The target is a probable nicotinate-nucleotide adenylyltransferase from Hoylesella.

Target sequence: MIKTGIFGGSFNPIHNGHIALAKSILALAELDEIWFVVSPQNPFKRADPNLLDDRLRLELVRLALANEPHLITNDCEFHLPKPSYMWHTLQAMSHNYPNRMFTLLIGADNWLSFPRWYHANDIITHYSIIVYPRRNAHVNTITFPPTVRLVDTPLYDISSTEIRHRIRNHIPVDSLLPSSIIQKALEYYR

Starting minibinder sequence: PSKKFLKKQRKKLEKMVKIFDDEAIEGAYQDPEAQPFQDKGEKMVKKFYKSLAENKSEKTIEKELSEIKKLFKDFLKKEYPKFLDEFLSI

All structures, and the effect of each sequence change, are inferred from computer predictions rather than measured.

As a result of G27I, in the binder's second helix, predicted affinity holds. The glycine makes a backbone hydrogen bond to target N110, whereas the isoleucine rests against that residue instead. There appears to be room for a side chain here, but no net reward for this one, so G27 stays.

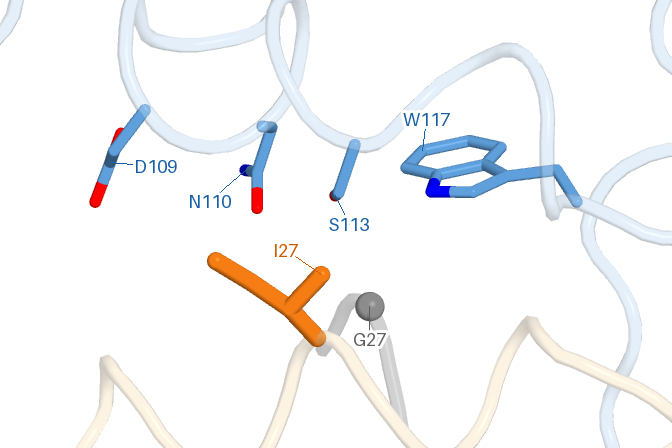
G27I is shown with target D109, N110, S113 and W117, with the old residue in gray, the new one in orange and the target's residues in blue. These views use one predicted model apiece and draw its polar contacts as dashes; the text goes by what most predictions agree on, which may be fewer bonds.

In silico, the D31I variant's affinity improves over the running best. In the loop after the binder's second helix, D31 lies against target R116 and forms a salt bridge with it. Isoleucine keeps the packing without the charge pair. An exposed salt bridge can be worth little because water competes for both partners, and a nonpolar side chain may suit the arginine's hydrocarbon stem better. D31I is carried forward.

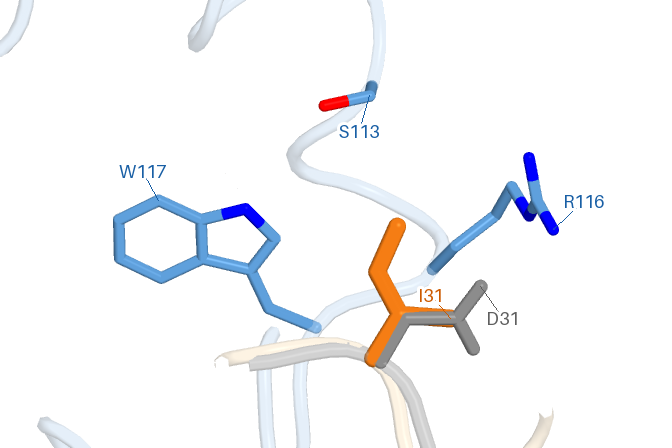
D31I is shown with target S113, R116 and W117.

The next step tests F20S, in the binder's first helix: predicted binding worsens. The phenylalanine ring packs against target F44, while serine only grazes target N42 and F44. A small polar side chain probably leaves too much of the target's aromatic ring uncovered, and hydrogen bonds gained elsewhere do not compensate. F20 is retained.

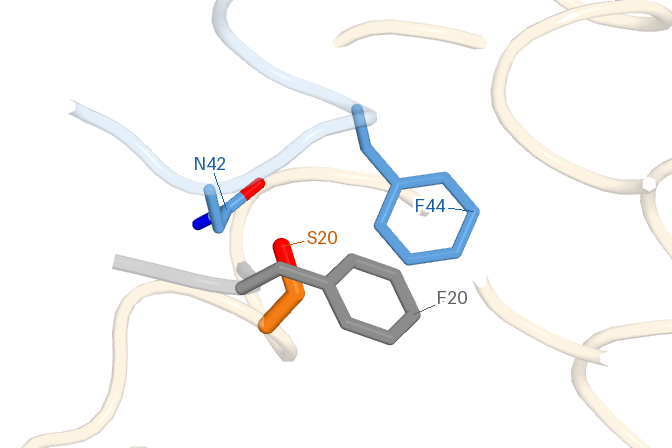
F20S is shown beside target N42 and F44.

Under Q38L, in the binder's third helix, modelled binding to the target is essentially unaffected. Glutamine sits against target P43, and leucine reaches both P43 and F44. Although leucine is a natural match for this nonpolar patch, the added contact brings no clear benefit, and the running best is unchanged.

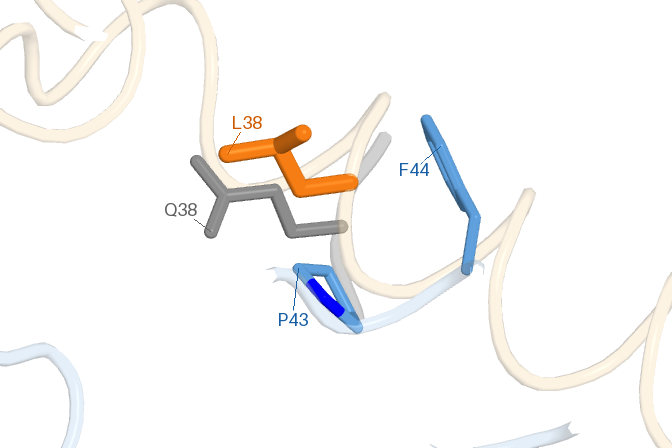
Q38L is shown with target P43 and F44.

With the replacement K46W, also in the third helix, computed affinity holds. Lysine and tryptophan both lean on target A47, whose small side chain presumably offers a large ring little extra surface. Elsewhere, binder D21 and Y29 lose some packing with no evident net cost. The replacement is not kept.

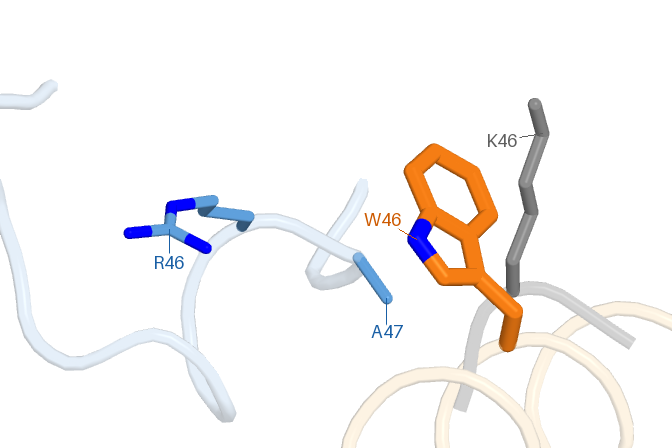
K46W is shown near target R46 and A47.

The R10N variant's predicted affinity is on par with the running best. The arginine, in the binder's first helix, only brushes target D48 at this stage, and the shorter asparagine makes no lasting contact with the target. Such a marginal interaction seems to be dispensable. With nothing gained, R10 remains.

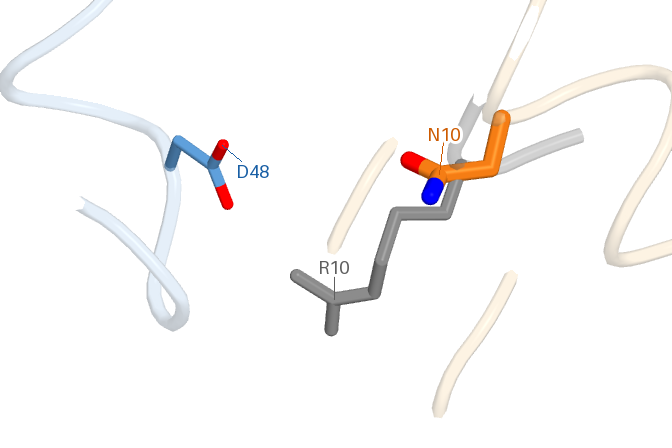
R10N is shown with target D48.

For F72W, in the binder's fourth helix, the prediction is that binding worsens. Phenylalanine packs against target F44, but the larger tryptophan hardly meets it. Binder V17 also loses its contacts with target F44 and K45, and binder D21 its hydrogen bond to target N42. The extra bulk may disturb a close fit around F44, so even one aromatic cannot always stand in for another. F72 stays.

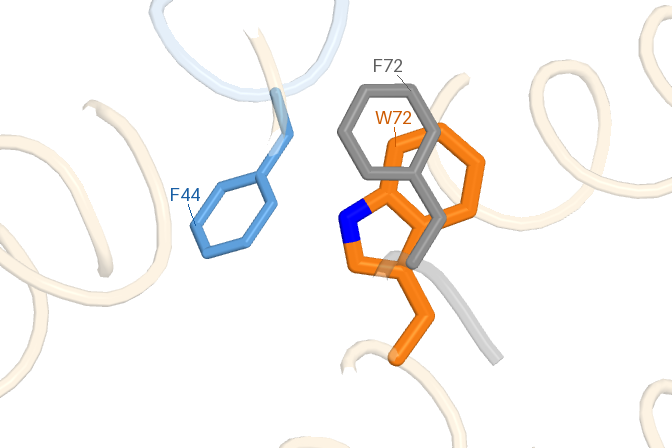
F72W is shown beside target F44.

Under D21I, binding to the target is expected to be worse. From the binder's first helix, D21 hydrogen-bonds to target N42 and both packs against and forms a salt bridge with target K45. Isoleucine makes only glancing contact with target N12, N42 and R164. The same exchange helps at binder position 31, where packing survives, but this site seems to need the aspartate's polar chemistry. D21 is kept.

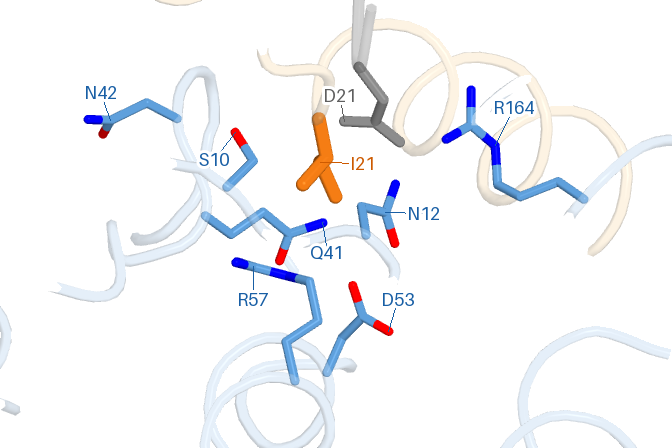
D21I is shown among target S10, N12, Q41, N42, D53, R57 and R164.

As a result of A34N, early in the binder's third helix, predicted affinity increases. Alanine has no persistent target contact, and asparagine only just reaches target R116. Binder Q30 gains a hydrogen bond to the backbone of target S84, but that bond also appears in variants that do not improve, so the contacts do not explain the gain. A34N joins D31I in the running best.

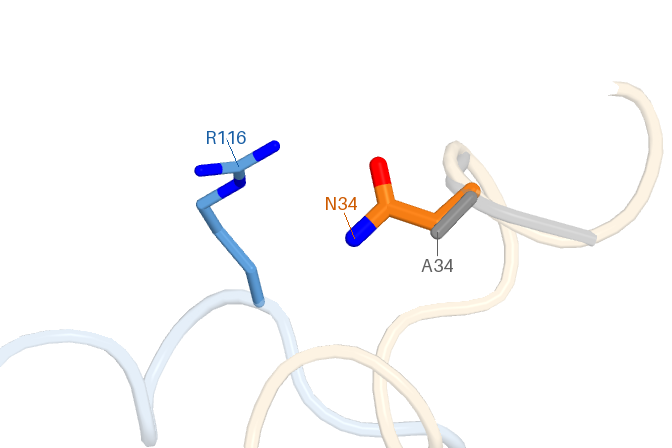
A34N is shown with target R116.

In silico, the K46R variant's affinity matches that of the running best. Arginine preserves the positive charge and lies against target A47 just as lysine does. Since lysine, tryptophan and arginine fare alike, this contact seems to depend little on which large side chain supplies it. The binder keeps K46.

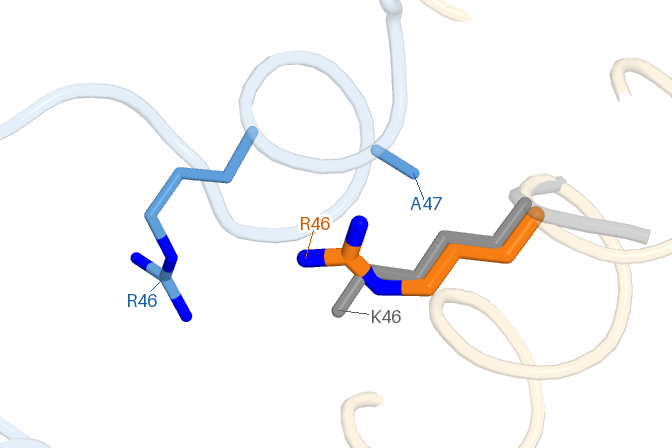
K46R is shown near target R46 and A47.

This step concerns E23A, in the binder's second helix: modelled binding worsens. Glutamate hydrogen-bonds to target H18, while alanine has no stable contact with the target. No other contact changes, which makes the missing bond the likely cause. The replacement is dropped.

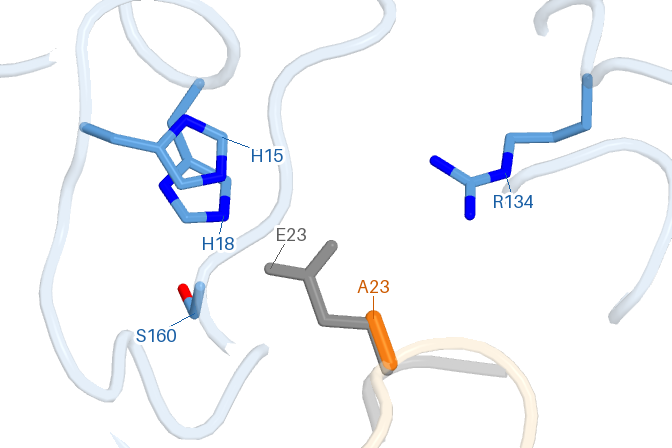
E23A is shown with target H15, H18, R134 and S160.

Under E42Y, in the binder's third helix, predicted binding is about the same. Glutamate touches target P43 and forms a salt bridge with target R46, whereas tyrosine lies along target R46 and A47. Meanwhile, binder K46 loses its contact with target A47, and binder Q30 its bond to target S84. The new packing may simply balance these losses, and E42 stays.

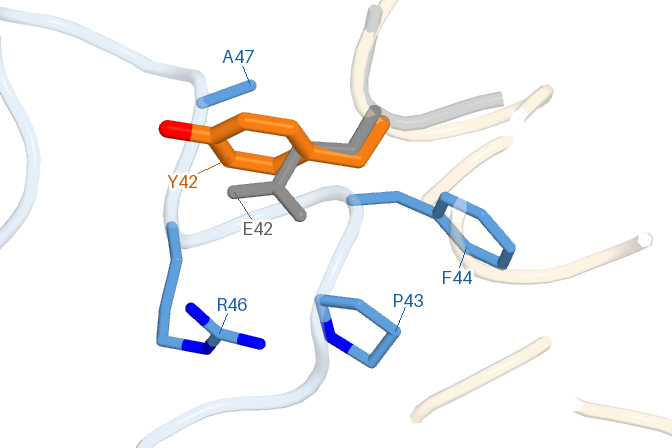
E42Y is shown with target P43, F44, R46 and A47.

As a result of Q30L, computed affinity decreases. At the end of the binder's second helix, Q30 nestles against target Y85, M86 and W117 and hydrogen-bonds to the backbone of S84 and M86. Leucine retains the packing with Y85 and W117, along with a backbone-to-backbone bond to target Y118, but its side chain cannot form hydrogen bonds. Similar size is apparently not enough where the target's backbone offers polar partners. Q30 is retained.

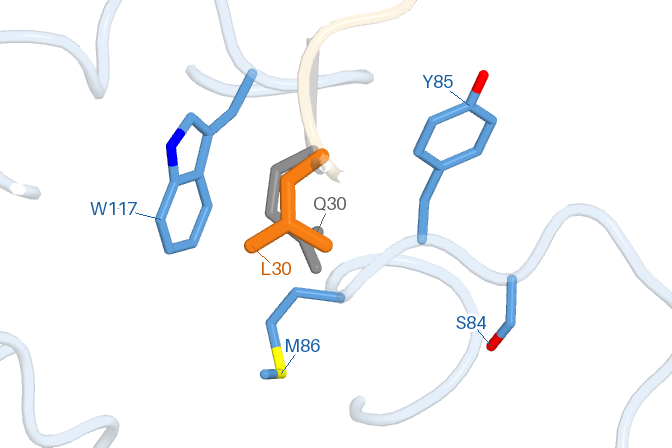
Q30L is shown among target S84, Y85, M86 and W117.

The E79S variant's modelled affinity declines relative to the running best. E79 extends from the binder's fourth helix to form a salt bridge with target R116, and the short, neutral serine loses touch with the target. New packing by binder D21, E23 and E26 does not offset this. With binder D31 already replaced, the remaining charge pair with R116 may be especially valuable. E79 stays.

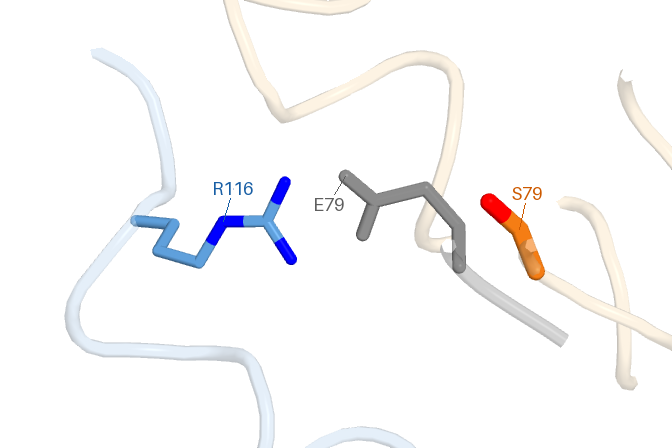
E79S is shown with target R116.

Next comes Y29M, in the binder's second helix: binding is predicted to worsen. Tyrosine lies against target N42 and P43, while methionine leaves both and merely skims target Y85. A flexible chain probably cannot reproduce the broad, rigid face of the ring. The running best keeps Y29.

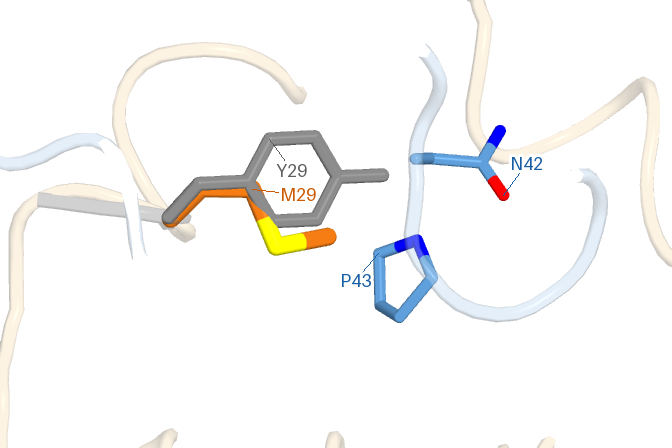
Y29M is shown beside target N42 and P43.

Under Y49K, in the binder's third helix, computed binding to the target is worse. The tyrosine spans target A47, D48 and P49, but lysine has only slight contact with A47. Although its charge could complement target D48, no salt bridge forms, and the lost coverage by the ring is the likely cost. Y49 remains.

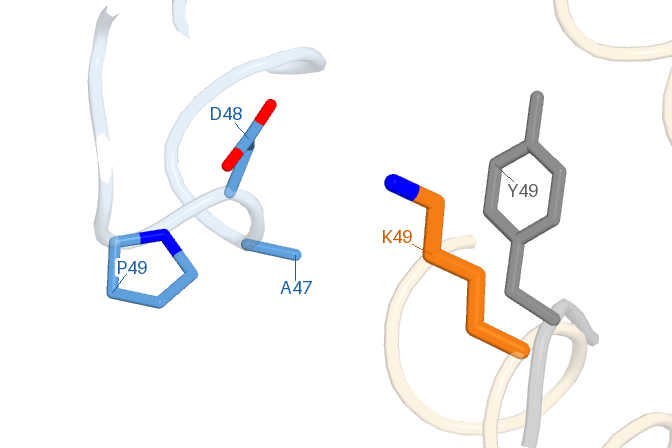
Y49K is shown with target A47, D48 and P49.

As a result of K18D, in the binder's first helix, predicted affinity increases. Lysine places a positive charge near the positive target R168. Aspartate instead forms salt bridges with target K45, R164 and R168, plus a backbone hydrogen bond to R164. Binder D21 also gains a hydrogen bond to target N12, and binder E23 packs against target H18. Reversing the charge probably turns repulsion into attraction across this basic patch, and K18D is carried forward.

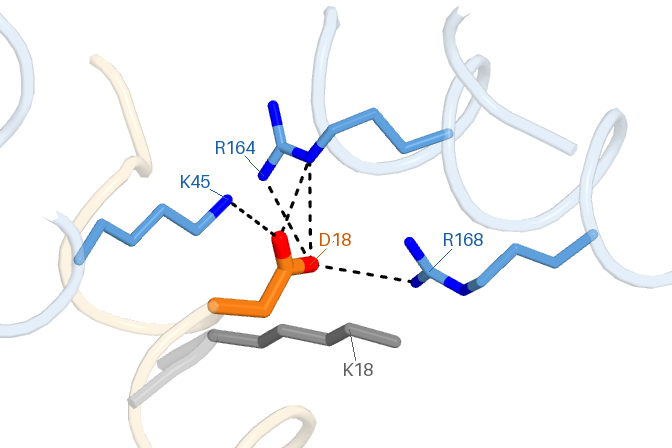
K18D is shown with target K45, R164 and R168.

The best design overall combines K18D, D31I and A34N, and is predicted to bind far better than the start, with a confidently modelled interface.

Final sequence: PSKKFLKKQRKKLEKMVDIFDDEAIEGAYQIPENQPFQDKGEKMVKKFYKSLAENKSEKTIEKELSEIKKLFKDFLKKEYPKFLDEFLSI

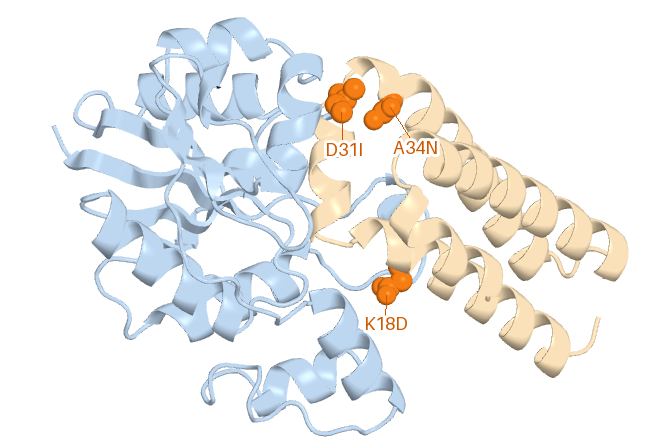
The whole final complex is shown with the target in pale blue, the binder in pale orange and the replacements K18D, D31I and A34N as orange spheres.

Against this target, the predictions favor acidic side chains facing its basic residues: binder D18 toward target K45, R164 and R168, binder D21 toward target K45, and binder E79 toward target R116. They also favor keeping specific hydrogen bonds, from binder D21 to target N42, binder E23 to target H18, and binder Q30 to the target backbone at S84 and M86. Charge pairing is not preferred everywhere, since binder position 31 does better with isoleucine against target R116. Nearby, position 34 favors asparagine over alanine, for reasons that remain unclear.

The rest of the modelled interface relies largely on well-fitted aromatic rings: binder F20 and F72 on target F44, binder Y29 on target N42 and P43, and binder Y49 across target A47 to P49. Binder positions 10, 27, 38, 42 and 46 tolerate the replacements tried without gaining from them. The predictions argue against a positive charge at binder position 18, removing the polar groups at 21, 23 and 30 or the charge at 79, giving up the rings at 20, 29 and 49, and enlarging the ring at 72.